The target was a bacterial phenylacetate–CoA ligase, or possibly one domain of it.

Target sequence: MFVDPEQIAEISRKHPGLGRLRLVVDWVNQADVMTLKVEAPQPSPDLEKAMTDTIRTVCKVGGKVEFASVGALPNDGKVIDDVRKYT

Starting antibody Fv, numbered sequentially along each chain: VH: QVQLVESGGGVVQPGRSLRLSCAASGFTFSKYAMHWVRQAPGKGLEWVAIISIDGELKYYADSVKGRFTISRDNSKNTLHLQMNSLRAEDTAIYYCARLPYGINSSDDEDNEEVWGQGTTVTVSS VL: QSVLTQPPSVSEAPRQRVTISCSGSSSNPEIYAVNWYQQFPGKAPKLLIYYDNKRSSGVSDRFSGSKSGTSASLAISGLQSEDEAYYYCAALPVDSPNYVFGGGTKLTVL

All structures and binding effects here were predicted from modelled interfaces, and none was measured.

The first step combined Y101F and D110Y in VH CDR-H3. Y101 had rested against target P16, and D110 had formed a salt bridge with target R13. Judged against the starting design, the variant's predicted hold was far looser, and it had no reliable pose. Losing the charge partner for R13 was a plausible cause, though the two mutations could not be separated.

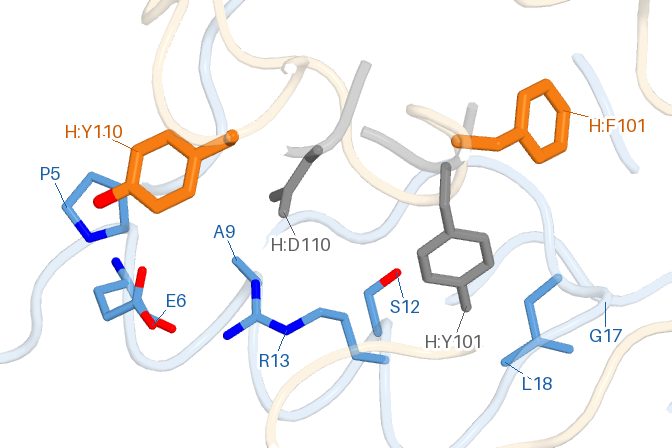
VH Y101F and D110Y near target S12, R13 and G17, with old side chains in gray, new ones in orange and target residues in blue. Throughout, dashed lines are the polar contacts of just the one model drawn; the text goes by what most predictions agree on, which may be fewer bonds.

Next came VH S106A, at a CDR-H3 serine with no steady target contact. The target was predicted to find this a looser partner, and the binding mode became uncertain. The contacts did not explain why, although the serine hydroxyl may have helped shape the loop.

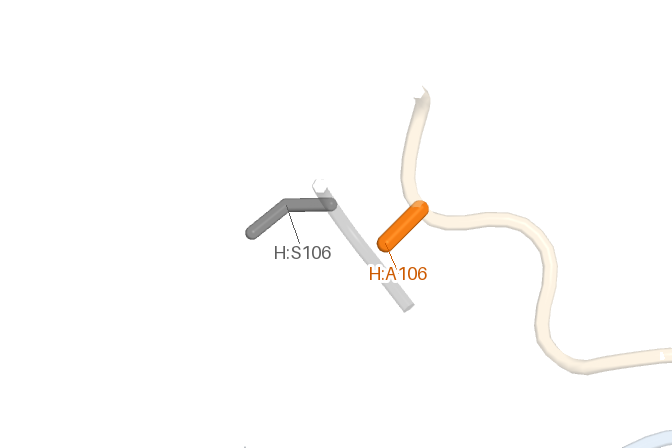
VH S106A, with no target residue close enough to draw.

VH I53Y changed a CDR-H2 residue that lay against target R13 and K14. With this mutation, predicted binding went down. Tyrosine touched the same residues, so the extra bulk bought no new partner. The compact, branched isoleucine may simply have fitted this end of the target helix better.

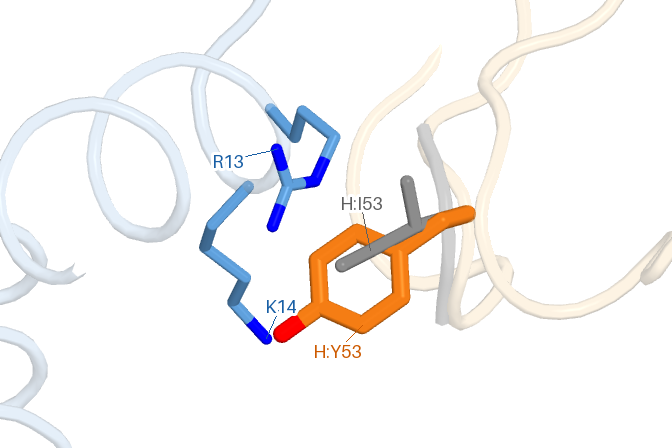
VH I53Y beside target R13 and K14.

The following step paired VH A33L in CDR-H1 with VH D108N in CDR-H3. Neither original residue made steady contact with the target. From what the model said, the pair likely enhanced binding, and it became the working design.

L33 now reached target R13 and P16, while N108 still had no steady partner. Nearby, VH S52 gained contact with target K14, and VH I53 formed a backbone-to-backbone hydrogen bond with R13. Leucine probably filled space that alanine had left empty, but removing the charge at 108 could also have contributed.

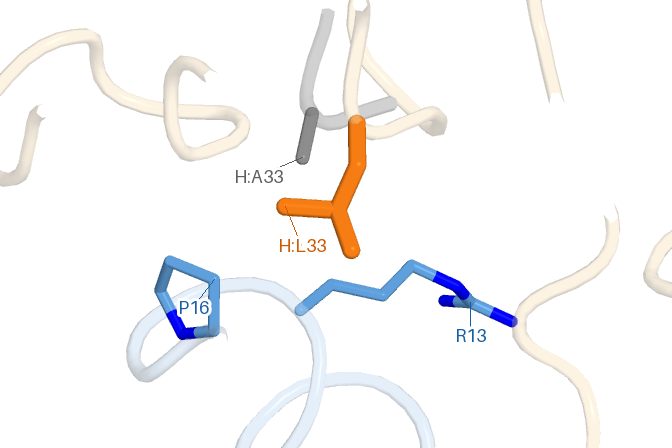
VH A33L with target R13 and P16.

VH N104G was then tried with VL P97Y. N104 had nestled against target S12, R20 and L21 and hydrogen-bonded to the backbone of G19 and L21, while P97 in CDR-L3 touched target G17. Compared with the working design, the modelled grip was much looser, with no dependable pose. Glycine could not replace the amide's hydrogen bonds, and tyrosine may also have crowded or reshaped CDR-L3.

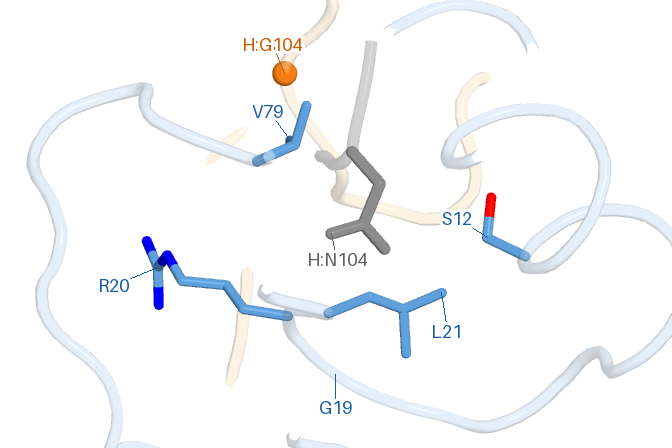
VH N104G near target S12, G19, R20 and L21.

Another step introduced VH L33W and D54W. L33 had sat against target R13 and P16, and D54 in CDR-H2 had formed a salt bridge with target K14. The prediction was a far weaker partner for the target, and the model could not place it with confidence. Two tryptophans may have overfilled this region, and the acidic partner for K14 was gone too.

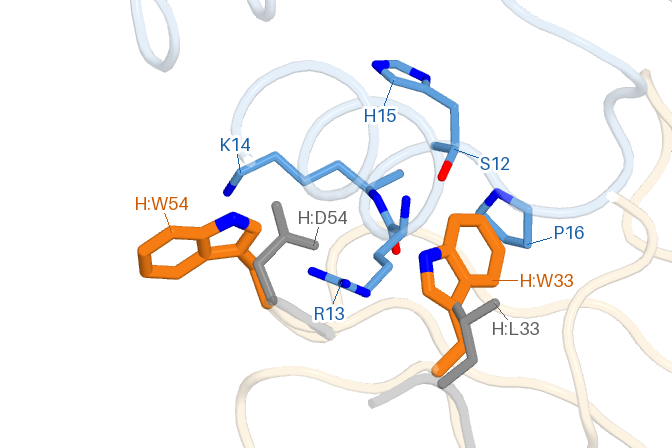
VH L33W and D54W around target R13, K14 and P16.

VH L57R came together with VH N104L. L57 in CDR-H2 had covered target H15 and P16, and N104 had hydrogen-bonded to the backbone of target G19 and L21. Predicted binding dropped sharply, and no convincing pose emerged. Leucine is about the size of asparagine but has no side-chain donor or acceptor, so both replacements at 104 fitted a need for the amide. Neither was tested alone, however, and here arginine also brought positive charge toward an already basic patch.

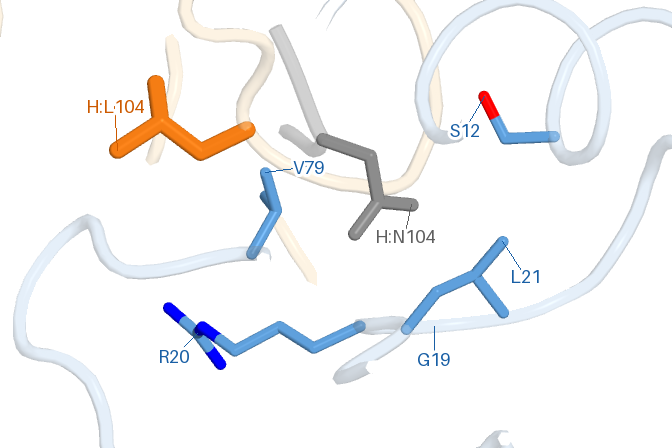
VH N104L near target G19, R20 and L21.

VH N111G removed a CDR-H3 side chain that had no regular contact with the target. According to the model, this likely diminished binding. G111 made no steady contact either, but other residues shifted. VH I103 picked up target G19, while VH K31 lost its packing on target R13 and VH Y101 lost its packing on target S12. VH D110 also moved away from the like charge of target E6. A more flexible loop could have explained these indirect changes.

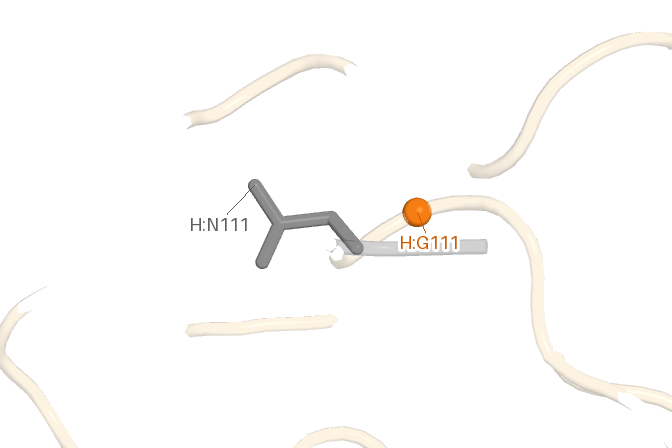
VH N111G, with no target residue within drawing range.

The next step joined VH Y59S with VL L92M. Y59 in CDR-H2 had leaned on target P16, whereas L92 in CDR-L3 only grazed target G17 and L18. The variant's computed hold was far looser than the working design's, and its placement was unreliable. Aromatic rings pack well against proline, so shrinking Y59 was the more obvious suspect, though methionine could have played a part.

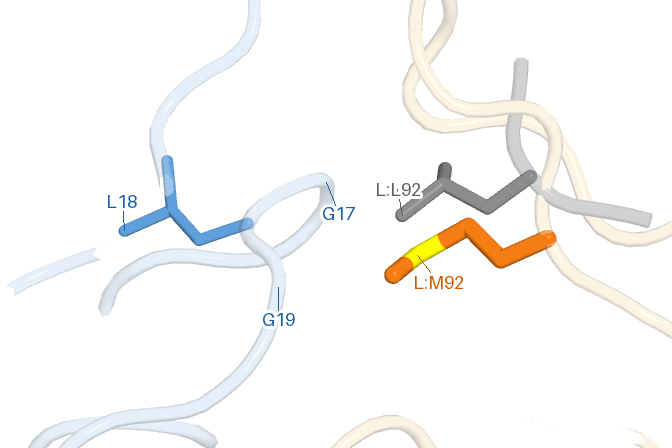
VL L92M beside target G17, L18 and G19.

VH L33M and S52L altered two residues that shared target P16, with L33 also touching target R13 and S52 touching target K14. The target was expected to bind this variant much more loosely, and the model settled on no clear pose. Leucine may have been too large for the serine's space, or flexible methionine may have filled position 33 less well.

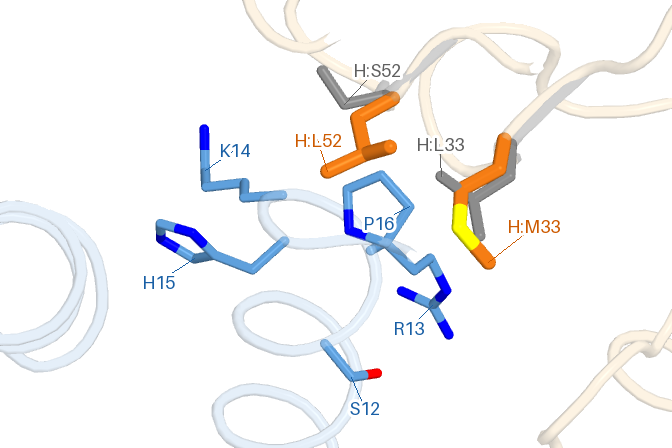
VH S52L and L33M around target R13, K14 and P16.

VH Y101F was then revisited, this time with VL L92Q. In the working design, Y101 lay against target S12 and R13 and hydrogen-bonded to the backbone of S12 and G17, while L92 just brushed target G17 and L18. Predicted binding went up, and both mutations were carried forward.

F101 kept the packing on S12 and R13 without the hydrogen bonds. Q92 now pressed against G17 and hydrogen-bonded to its backbone, so glutamine may have taken over part of the tyrosine hydroxyl's job. Neither mutation was isolated, but the result suggested that the first step's loss came from D110Y or from its different background.

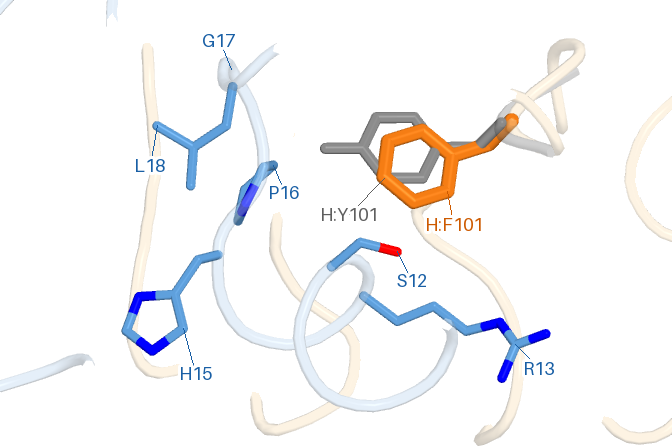
VH Y101F near target S12, R13, P16 and G17.

VH L57V shortened the side chain that had rested on target H15 and P16. The model indicated that this likely improved binding, and V57 entered the working design. Valine kept P16 and gave up H15, and VH K31 no longer sat close to the like charge of target R13. The smaller residue may have allowed a better seating with less repulsion, though that link was uncertain.

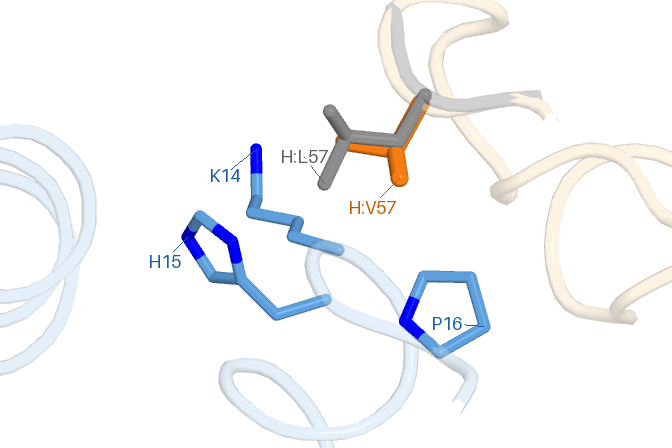
VH L57V beside target K14, H15 and P16.

VL A33G took the methyl group from a CDR-L1 residue with no steady target contact. The predicted hold was neither appreciably firmer nor looser, so the working design kept alanine. Glycine stayed out of contact as well. A hydrogen bond appeared between VH N104 and target S12, but brought no evident net benefit.

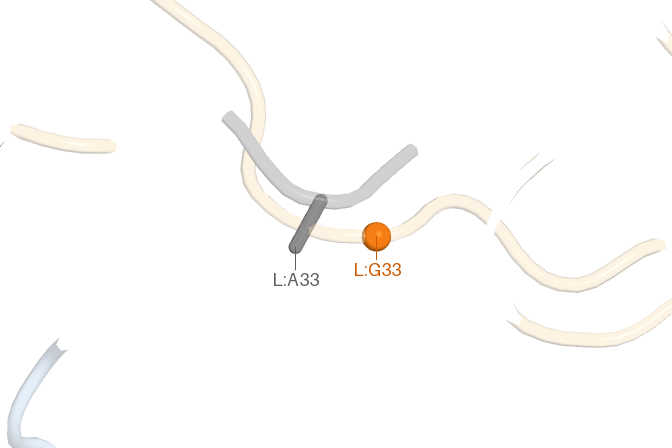
VL A33G, with no target residue near enough to show.

VH K31E was combined with VL Q92A. K31 in CDR-H1 had only skimmed target R13, while Q92 packed against target G17 and hydrogen-bonded to its backbone. The target was predicted to find this a much looser partner, and no trustworthy pose was found. Glutamate near an arginine looked reasonable on charge alone, but alanine removed the side-chain bond to G17, which may have mattered especially with the hydroxyl at VH 101 already gone. K31E could not be ruled out as a cause.

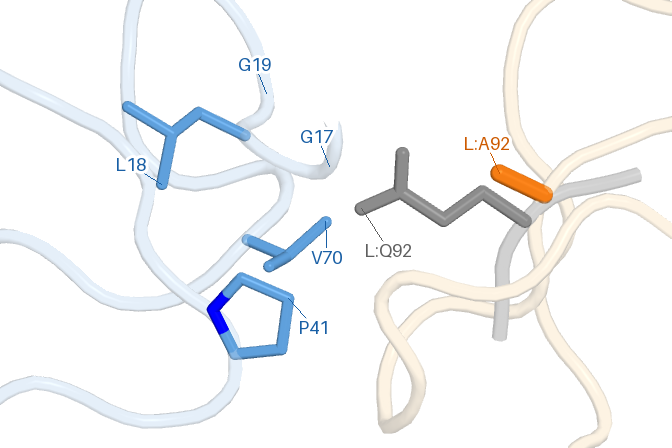
VL Q92A near target G17, L18 and G19.

VH S105V replaced a CDR-H3 serine that made only glancing contact with target A9. With valine there, modelled binding fell steeply. V105 did pack against target I8 and A9, but VH F101 shifted from target R13 to P16 and G17. VH N104 also lost its hydrogen bond to the target G19 backbone and its packing on R20. The new hydrophobic contact apparently came at the price of displacing more valuable ones.

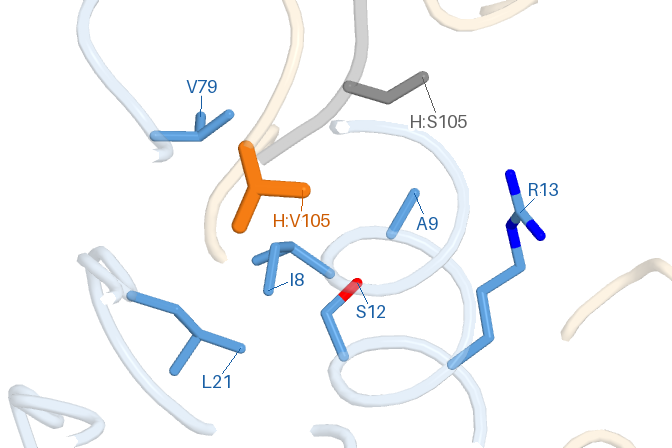
VH S105V beside target I8, A9 and S12.

VH D110F was tested with VL S96D. D110 had held the salt bridge to target R13, and S96 in CDR-L3 sat at the fringe of target P41 and Q42. By the model's account, the pair likely weakened binding a great deal. F110 packed on R13, and D96 remained peripheral. VH F101 lost R13, while VH N104 again lost its G19 hydrogen bond and R20 contact. Together with the D110Y variant, this suggested that a ring was a poor substitute for the salt bridge, although both tests included a second mutation.

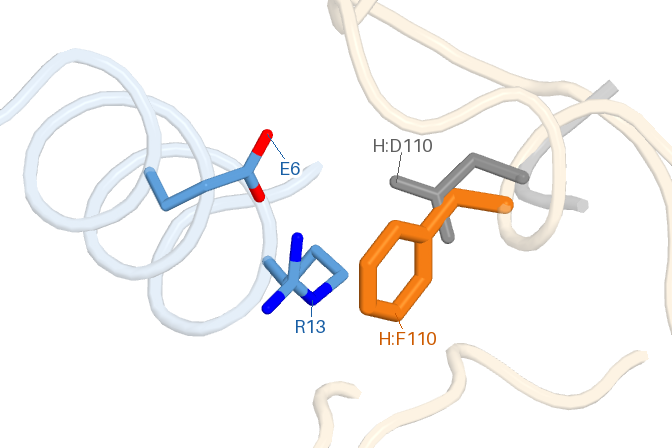
VH D110F with target E6 and R13.

VH I53L was paired with VL P97A. I53 had packed against target R13 and K14 and shared a backbone hydrogen bond with R13, while P97 touched target G17 and Q42. Against the working design, the predicted hold was far looser. L53 kept the isoleucine's contacts, but A97 lost Q42 and hardly reached G17. VL Y32 lost its hydrogen bond to target E39, and a new one from VH S106 to target E6 evidently did not compensate. Losing proline's rigidity may have unsettled the VL side, though a poorer fit at VH 53 was also possible.

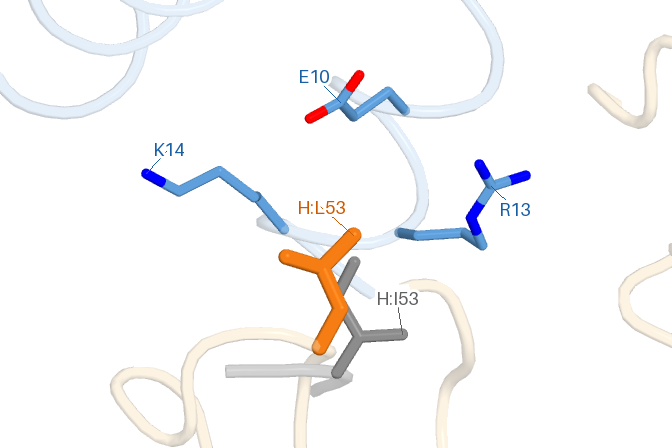
VH I53L near target E10, R13 and K14.

The best design overall carried VH A33L, L57V, Y101F and D108N, plus VL L92Q. It was predicted to bind far better than the starting Fv, and its modelled interface was confident.

Final sequence: VH: QVQLVESGGGVVQPGRSLRLSCAASGFTFSKYLMHWVRQAPGKGLEWVAIISIDGEVKYYADSVKGRFTISRDNSKNTLHLQMNSLRAEDTAIYYCARLPFGINSSDNEDNEEVWGQGTTVTVSS VL: QSVLTQPPSVSEAPRQRVTISCSGSSSNPEIYAVNWYQQFPGKAPKLLIYYDNKRSSGVSDRFSGSKSGTSASLAISGLQSEDEAYYYCAAQPVDSPNYVFGGGTKLTVL

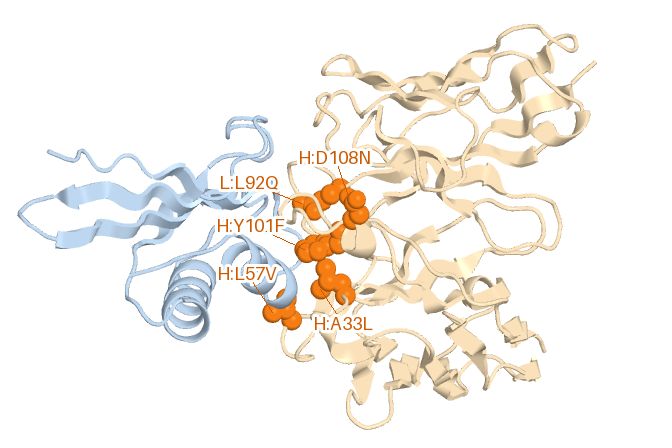
The whole final complex, with the target in pale blue, the binder in pale orange and side chains that differ from the start as orange spheres.

The predictions favored a close fit around target R13 to L21, where a helix runs through a loop into a strand. Target P16 was surrounded by VH L33, I50, S52, V57 and Y59, which suggested modest hydrophobic side chains, a small residue at 52 and a ring at 59. Target R13 was best served by packing from VH L33, I53 and F101, with an acid at VH 110.

The exposed target backbone appeared to want amides: VL Q92 for G17, and VH N104 for G19 and L21. VH I103 and VL Y32 covered target R20, with the tyrosine also hydrogen-bonding to R20 and E39. VL V94 against target V70, and VL D95 and P97 against target Q42, completed that edge.

The predictions argued against extra bulk at VH 53, valine at VH 105, and trimming VH S106 or N111 merely because they lacked contacts. Less certainly, since the evidence came from paired mutations, they also disfavored crowding P16, removing either amide, replacing VL P97 or trading the R13 salt bridge for a ring. New contacts tended to be favored only when the existing polar anchors were kept or replaced.